The site on this FemAB family protein posed a mixed chemical problem. Acidic side chains and exposed backbone groups, which are costly to strip of water unless they gain a polar partner, lay among aromatic and aliphatic patches that called for a close nonpolar fit. All structures and outcomes described here were predicted by computation, and none came from an assay.

Target sequence: MTLLCNSSHKLFNKNEAQTIFKNNERYLNCPFEFDDLIKNDWFFTVINDDLKTVGICYVLCEMVNGIELPFYSGASYRKHHFDMIKAHEILLNLLFQSYDKVFTWTPHLHGKIFNKQAKMVEDKENPHIFYKEKTKWAEERKNLQACQVHK

Starting design, a 93-residue minibinder: MRRARRALREARRLARRLERSIASDKVSPVDYGSGQEYYGIKKGVRAVLTPEQRRAVRALESELIEKYGFGHQRAYMAAVLNVFAAFLEEVLR

Predicted complex (target, then binder):
Amino acid sequence: MTLLCNSSHKLFNKNEAQTIFKNNERYLNCPFEFDDLIKNDWFFTVINDDLKTVGICYVLCEMVNGIELPFYSGASYRKHHFDMIKAHEILLNLLFQSYDKVFTWTPHLHGKIFNKQAKMVEDKENPHIFYKEKTKWAEERKNLQACQVHK
Amino acid sequence: MRRARRALREARRLARRLERSIASDKVSPVDYGSGQEYYGIKKGVRAVLTPEQRRAVRALESELIEKYGFGHQRAYMAAVLNVFAAFLEEVLR
């Protein structure tokens, strides 16, 4: 089971989160210092079945024409792909309670591969941007539930 | 001094670009490559500041989060870059 733990959670390990952030700092499009970033309500450590910190994820918004656009970011230690995909799913479920569309940004191949595996859609005008629409996510959830009923 | 002048030019250039991006706020999505460029500029600025100046800049960075939160990235970065420019102008006097 994959858990998301913010800075107030008993399982939040600041040192591990900082290590993951610093190891990936040049790949993350984050304008904030780590000690500021963890004050964000939308900053989480990703915790695996062994209660170990394996990754981080967070949401930063950009205000465009009075509309708040959420941008998801994440990073992990090596070989934690499945936990990071689960973290992405959990965070989308939370975000779609307030937003109709969620974005990611990456110029890096490994990030683009992750976004495609997470079923994010590449933006036609900017290949560094991927997105997920609430309606598409809801459709995918319905199809998954229909499959489970027939089993 | 050479590094300080370069850092000042880069900080001003990016700040102006971000300010124009904010002013044209009818276009979405916006250019997000700015965070990568901002990271490099910040490292260059910190390299030419004294420890006291680094602490002052860091305090202003944190203070500006109270104003902009985590929802106004372009405005936050532009504000910090203008702070960098002010400190670099002092270094270059």

The binder faced the site with helices 2, 3 and 4 and nearby loops. Every changed residue below belongs to the binder, and the partners it touched belong to the target.

## Candidate 1: positions 34 and 72

Ser34→Ala altered a helix 2 residue that grazed the target's Asn29, and His72→Arg altered a loop residue resting on Met63. Once both were introduced, the binder was predicted to bind more tightly, and this became the working design. Ala34 and Arg72 had the same partners as their predecessors, so the contacts did not explain the gain. Alanine may have steadied the helix, but neither change was tried alone.

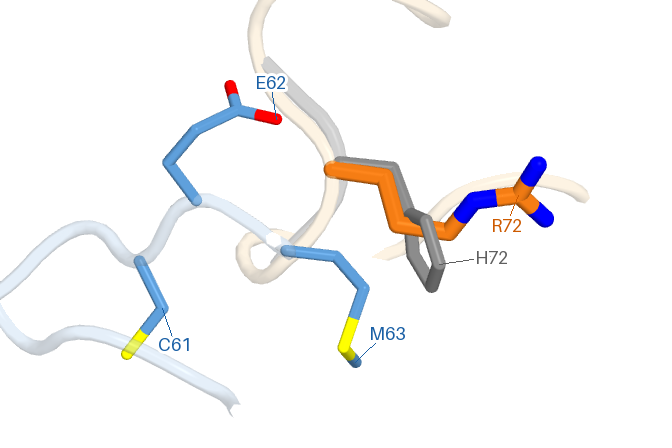
His72→Arg beside the target's Cys61, Glu62 and Met63, with the old side chain gray, the new one orange and target residues blue. Dashes in these pictures mark polar contacts in a single prediction; the description keeps to bonds found in a majority of the models.

## Candidate 2: position 27

Val27→Leu lengthened a loop side chain that lay against the target's Val64. Predicted engagement of the target intensified, and the change was carried forward. Leu27 kept Val64 and also reached Glu62, while contact with the target's Asn126 passed from binder Pro29 to Tyr32. Leucine's longer reach probably covered surface that valine had left open.

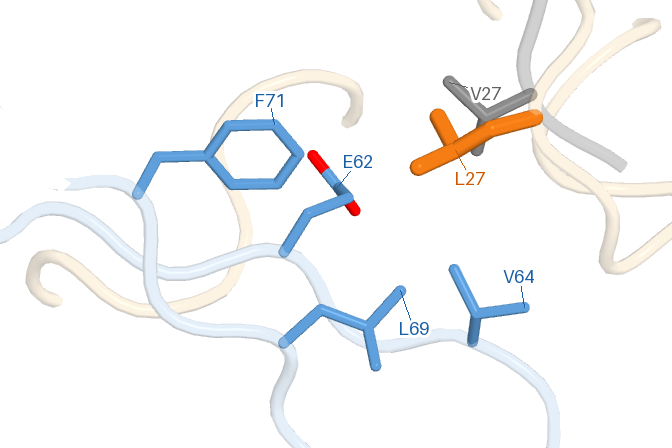
Val27→Leu with the target's Glu62, Val64, Leu69 and Phe71.

## Candidate 3: positions 29 and 38

Pro29→Ser and Tyr38→His both fell in helix 2, where the proline skimmed the target's Glu125, Asn126 and Pro127 and the tyrosine leaned on Pro31. Versus the working design, this variant was probably a far weaker binder, and it was dropped. No reliable bound arrangement emerged, leaving no contacts to inspect. Losing proline's rigidity or putting a more polar ring against Pro31 could each have been responsible.

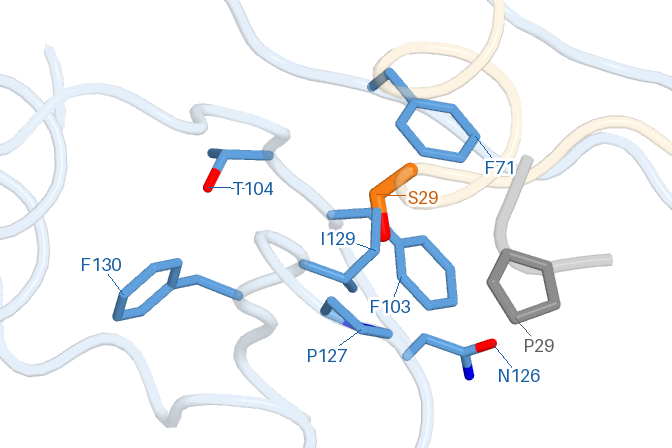
Pro29→Ser laid onto the earlier design's pose, near the target's Phe103, Asn126, Pro127 and Ile129.

## Candidate 4: positions 36, 38, 61 and 65

In helix 2, Gln36→His replaced a residue that hydrogen-bonded to the target backbone at Arg26 and Tyr27 and touched Asn29 and Trp105, and Tyr38→Phe removed a hydroxyl from the ring on Pro31. In helix 3, Glu61→Gln neutralized a charge close to Glu33, and Ile65→Val shortened a residue against Phe32 and Asp36. The set was judged a probable improvement in binding and became the working design.

His36 kept the bond to Arg26 and a backbone bond to Asn29, and lay against Tyr27 and Trp105. Gln61 hydrogen-bonded to Glu33, while Phe38 and Val65 retained the old contacts. Binder Pro29 also gained a backbone bond to the target's Asn126, and binder Tyr32 reached Phe103. Turning repulsion into a hydrogen bond was a plausible contributor, though no single change could be credited.

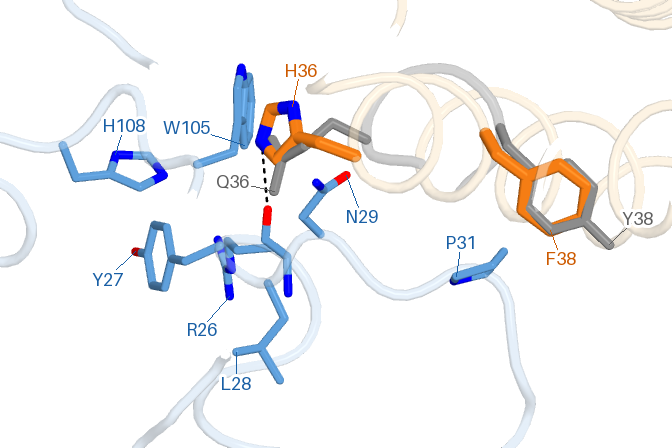
Gln36→His and Tyr38→Phe with the target's Arg26, Tyr27, Asn29, Pro31 and Trp105.

## Candidate 5: positions 33, 36, 69 and 71

Gly33→His and His36→Trp added bulk to helix 2, at a glycine brushing the target's Asn29 and Trp105 and at the histidine bonded to Arg26. Gly69→Val and Gly71→Leu altered loop residues that, respectively, grazed Phe32 and bonded backbone to backbone with Met63. In this variant, the modelled interaction was greatly weakened, and it was set aside.

His33 and Val69 found no steady partner. Trp36 lost Arg26 and extended toward Pro107 and His108, while Leu71 touched Cys61 and Glu68 but lost the Met63 bond. The glycines may have allowed a close approach or a loop shape that larger residues could not.

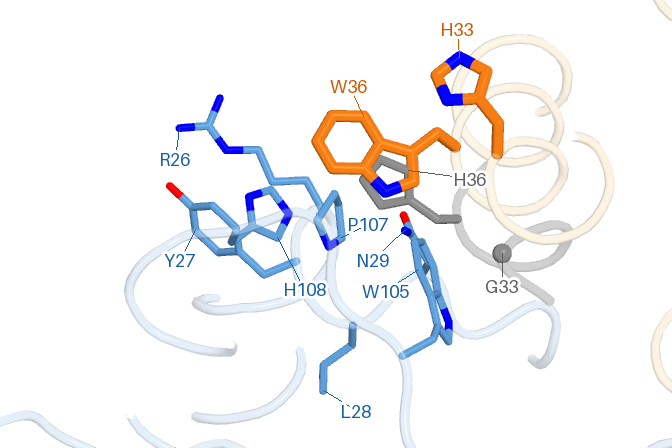
His36→Trp and Gly33→His with the target's Arg26, Asn29, Trp105, Pro107 and His108.

## Candidate 6: positions 25, 70, 73 and 77

Asp25→Arg reversed a loop charge that bonded to the backbone of the target's Asn65. Phe70→His replaced a loop ring nestled among Phe32, Asp36, Leu37, Lys39, Asn40 and Leu60. In helix 4, Gln73→Leu removed an amide from a residue bonded to Cys61 and Glu62, and Met77→Glu put a charge against Pro31. With these introduced, the binder became much weaker in the prediction, and none was kept.

Arg25 touched Asn65 without bonding. His70 bonded to the Asp36 backbone but lost Leu37 and Lys39, Leu73 turned toward Pro31 and Phe32, and Glu77 stayed on Pro31. Binder Tyr32 and Gly35 also lost their backbone bonds to the target's Asn29. Lost hydrogen bonds and polar groups on greasy surface may both have contributed.

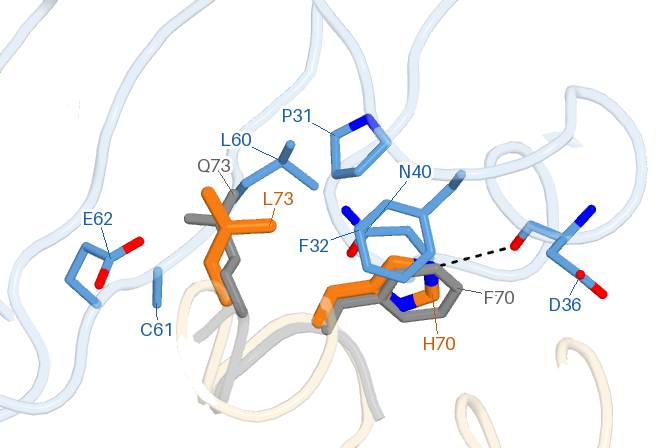
Phe70→His and Gln73→Leu with the target's Pro31, Phe32, Asp36, Leu60 and Cys61.

## Candidate 7: position 36

His36→Met exchanged the ring that bonded to the target's Arg26 and lay on Tyr27 and Trp105 for a flexible chain. Computed engagement persisted essentially unchanged, and histidine stayed. Met36 gave up Arg26 and Tyr27, kept Trp105 and the backbone bond to Asn29, and reached Pro107. Nonpolar contact apparently made up for the missing hydrogen bond.

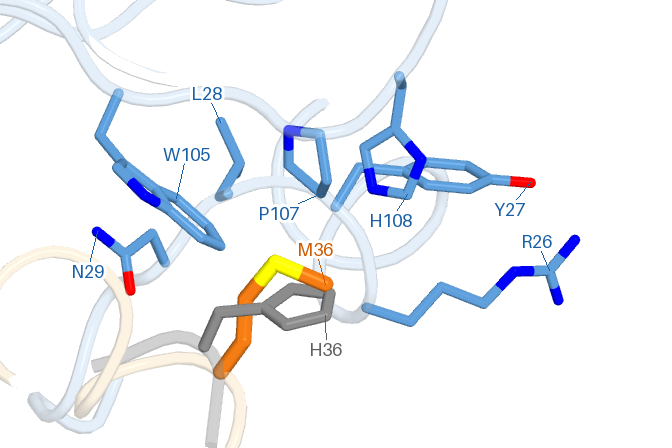
His36→Met with the target's Arg26, Tyr27, Asn29, Trp105 and Pro107.

## Candidate 8: position 32

Tyr32→Trp enlarged the helix 2 ring set among the target's Phe71, Phe103, Trp105 and Ile129. Against the working design, it was probably an equally good binder, and tyrosine was retained. Trp32 lost Trp105 but kept the other partners and the backbone bond to Asn29. This hydrophobic patch seemed to accept either aromatic without rewarding extra size.

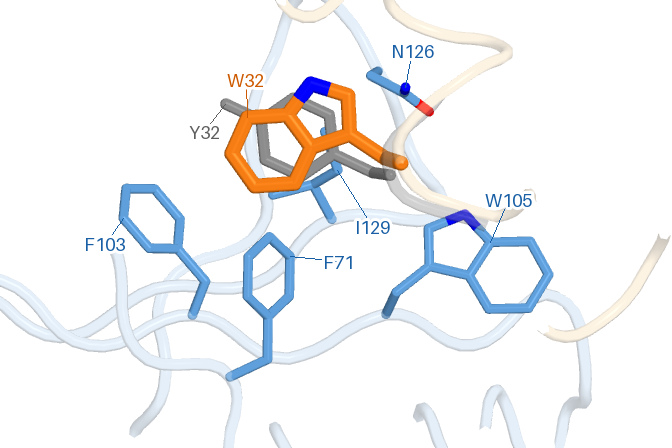
Tyr32→Trp with the target's Phe71, Phe103, Trp105 and Ile129.

## Candidate 9: positions 62 and 70

Ser62→Arg replaced a helix 3 residue hydrogen-bonded to the target's Asp36, and Phe70→Tyr added a hydroxyl to the ring between Phe32 and Leu60. The pair was predicted to be about neutral for binding and was not adopted. Arg62 only grazed Asp36 despite its opposite charge. Tyr70 lost Leu37 but kept the other contacts and bonded to the Asp36 backbone. The pocket probably tolerated the hydroxyl, although opposing effects of the two changes could not be excluded.

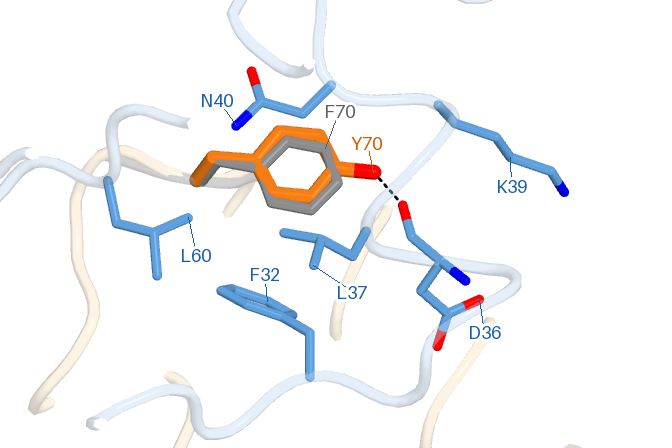
Phe70→Tyr with the target's Phe32, Asp36, Leu37, Lys39, Asn40 and Leu60.

## Candidate 10: position 76

Tyr76→Phe removed the hydroxyl from a helix 4 ring lying on the target's Pro31 and Phe32. In this variant, the predicted interaction was preserved, and the working design stood. Phe76 covered the same residues, suggesting that the ring supplied the useful contact.

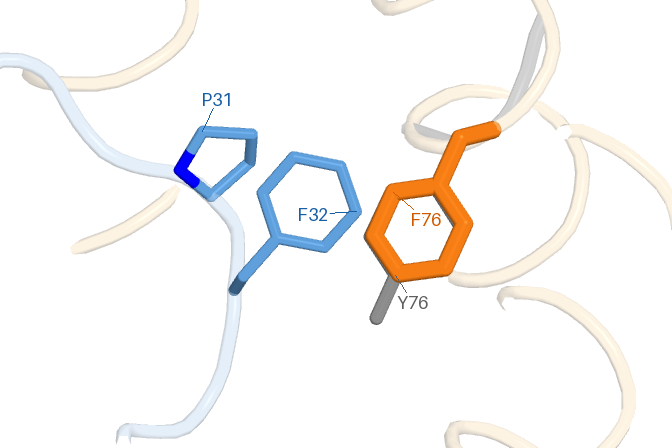
Tyr76→Phe with the target's Pro31 and Phe32.

## Candidate 11: positions 34 and 65

Ala34→Lys placed a long, charged side chain where alanine just brushed the target's Asn29, and Val65→Ile restored the original residue against Phe32 and Asp36. Once these were made, the binder was expected to bind far more weakly, and both were discarded. The complex could not be modelled with confidence. Earlier designs had accommodated Ile65, which made Lys34 the likelier cause, though it was not isolated.

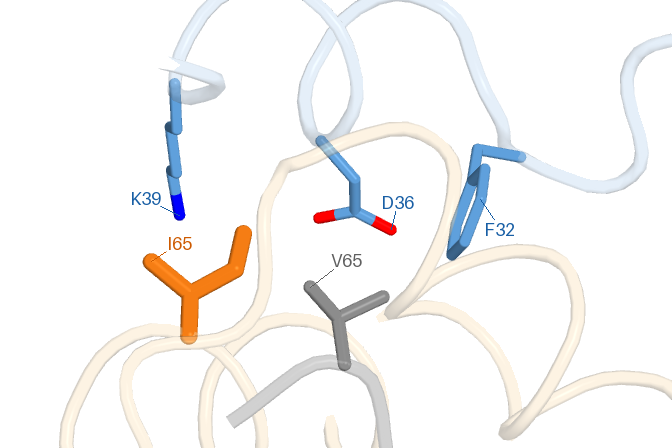
Val65→Ile laid onto the earlier design's pose, beside the target's Phe32, Asp36 and Lys39.

## Candidate 12: positions 39 and 72

Tyr39→Phe altered a helix 2 ring against the target's Glu25 and Arg26, and Arg72→Lys altered a loop residue by then only skimming Cys61, Glu62 and Met63. Modelled engagement waned, and neither change was kept. Phe39 lost Arg26, Lys72 lost Met63, and binder Tyr32 lost its backbone bond to the target's Asn29. Tyrosine's hydroxyl may have suited its charged surroundings, but the effects were not separated.

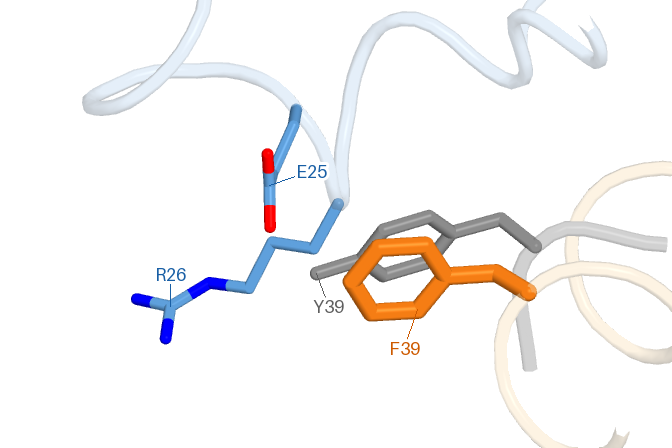
Tyr39→Phe with the target's Glu25 and Arg26.

## Candidate 13: positions 27, 36, 38 and 70

Leu27→Val shortened the residue touching the target's Glu62, Val64 and Phe71, and Phe38→Tyr restored a hydroxyl over Pro31. His36→Arg and Phe70→Arg put positive charges in place of the rings beside Trp105 and Leu60, respectively. Compared with the working design, this was probably a much weaker binder, and it went no further.

Val27 held only Val64, and Arg36 made merely glancing contact. Tyr38 added a bond to the Pro31 backbone. Arg70 bonded to Asn40 but lost Phe32, Asp36, Leu37 and Lys39. The new hydrogen bonds apparently could not repay so much lost packing.

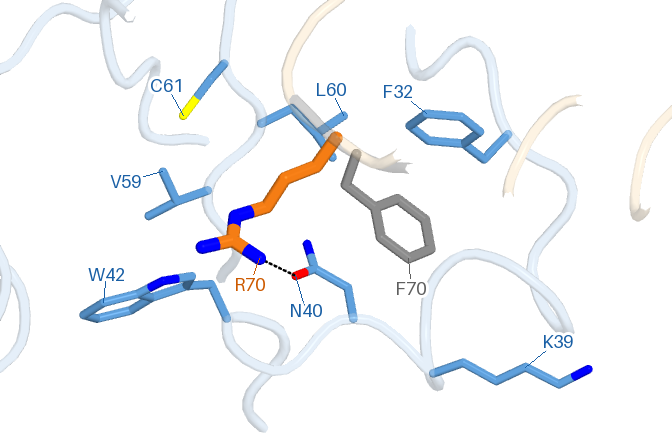
Phe70→Arg with the target's Phe32, Lys39, Asn40, Leu60 and Cys61.

## Candidate 14: positions 39, 69, 70 and 73

Tyr39→Arg replaced the ring on the target's Glu25 and Arg26, and Gly69→Ser the glycine near Phe32. Phe70→Leu shrank the pocket residue whose backbone paired with Cys61, and Gln73→Asp replaced the amide bonded to that same cysteine. The prediction marked this as a far poorer binder, and it was dropped.

Arg39 formed a salt bridge with Glu25, and Ser69 had no steady contact. Leu70 retained only Phe32 and Asn40, both positions 70 and 73 lost their Cys61 bonds, and Asp73 sat near the like-charged Glu62. An underfilled pocket and repulsion plausibly outweighed the salt bridge.

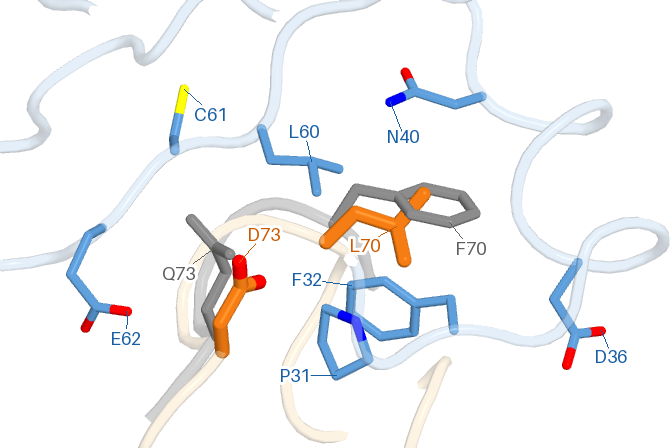
Phe70→Leu and Gln73→Asp with the target's Phe32, Asn40, Leu60, Cys61 and Glu62.

## Candidate 15: positions 27 and 65

Leu27→Ile moved the branch point of the side chain on the target's Glu62, Val64 and Phe71, and Val65→Tyr enlarged the residue on Phe32 and Asp36. In this variant, the computed interaction was weakened, so the working design remained. Tyr65 added contact with Lys39 and a bond to the Asp36 backbone, but Ile27 reached only Val64, as valine had. Branching near the backbone probably limited reach at position 27, although the bulk of Tyr65 may also have cost something.

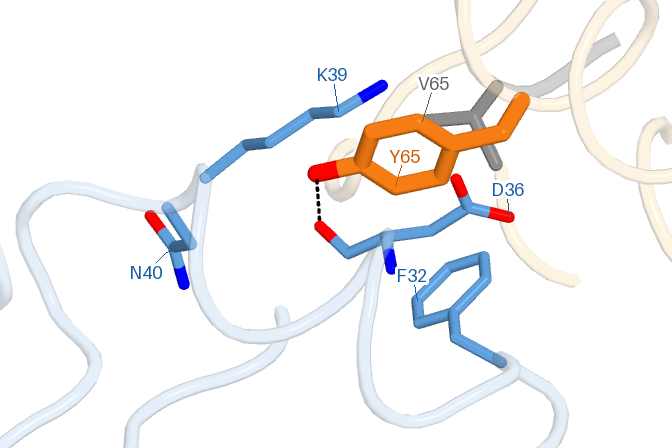
Val65→Tyr with the target's Phe32, Asp36, Lys39 and Asn40.

## Candidate 16: position 38

Phe38→Leu swapped the ring on the target's Pro31 for an aliphatic side chain. With it introduced, the binder was predicted to be neither tighter nor weaker, and phenylalanine stayed. Leu38 still covered Pro31, implying that this contact did not require an aromatic ring.

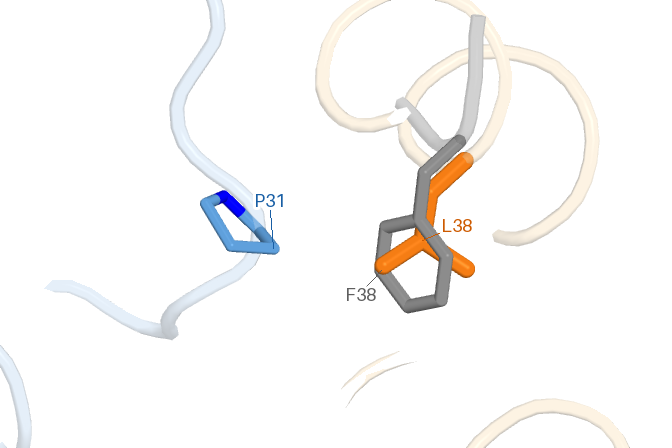
Phe38→Leu with the target's Pro31.

## Candidate 17: position 62

Ser62→Met removed the hydroxyl bonded to the target's Asp36. Predicted engagement held about level, and serine was kept. Met62 hardly touched Asp36, much like arginine before it, so the serine's hydrogen bond probably contributed little.

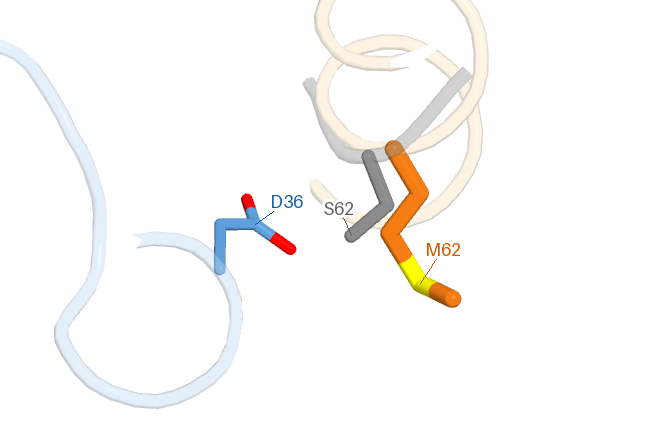
Ser62→Met with the target's Asp36.

## Candidate 18: positions 32, 61, 73 and 74

Tyr32→Arg put a charge into the target's patch of Phe71, Phe103, Trp105 and Ile129, and Gln61→Lys replaced the partner of Glu33. In helix 4, Gln73→Ile removed the amide bonded to Cys61, and Arg74→Lys altered a residue that formed a salt bridge with Glu62 and bonded to the Met63 backbone. Versus the working design, this was probably a far weaker binder, and it was not kept. No dependable placement on the target was found. Charge in the aromatic patch and lost backbone partners were both possible causes.

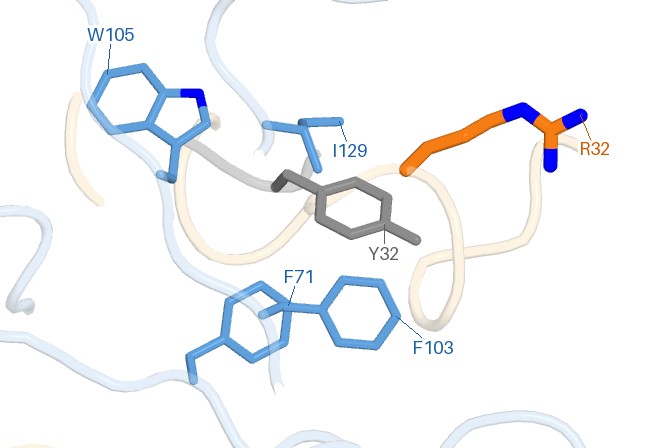
Tyr32→Arg laid onto the earlier design's pose, among the target's Phe71, Phe103, Trp105 and Ile129.

## The resulting design

Candidate 4 was the best overall, carrying Val27→Leu, Ser34→Ala, Gln36→His, Tyr38→Phe, Glu61→Gln, Ile65→Val and His72→Arg. It was predicted to bind far better than the starting design, with a confidently modelled interface.

Final sequence: MRRARRALREARRLARRLERSIASDKLSPVDYGAGHEFYGIKKGVRAVLTPEQRRAVRALQSELVEKYGFGRQRAYMAAVLNVFAAFLEEVLR

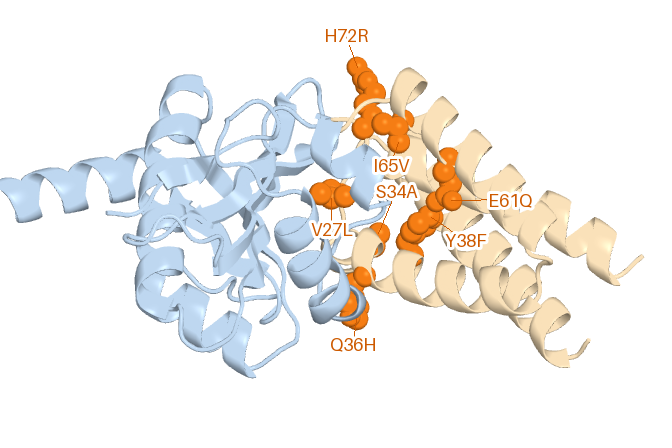
The whole final complex, with the target pale blue, the binder pale orange and side chains that differ from the start as orange spheres.

## What the target wanted

The predictions favored large aromatics at two binder positions: tyrosine or tryptophan at 32, against the target's Phe71, Phe103 and Ile129, and phenylalanine or tyrosine at 70, between its Phe32 and Leu60. Leucine at 27, reaching across the target's Val64 to Glu62, was the only gain traced to a single change. The target's Pro31 took nonpolar cover from binder positions 38, 76 and 77, with phenylalanine or leucine serving at 38 and either tyrosine or phenylalanine at 76. Histidine and methionine were comparable at 36, and position 62 was permissive.

The favored designs also satisfied the target's backbone, using binder residues 32, 35 and 36 at Asn29, and Phe70, Gly71, Gln73 and Arg74 along Cys61 to Met63. The best paired a neutral Gln61 with the target's Glu33, stayed small at 34 and 65, and kept Pro29 and Tyr39.

The predictions disfavored variants with charge at binder positions 32, 36, 70 or 77, an acid near the target's Glu62, valine or isoleucine at 27, or replacements for the glycines at 33, 69 and 71. Apart from valine at 27, these warnings rested on combined changes and so applied less firmly to any one position.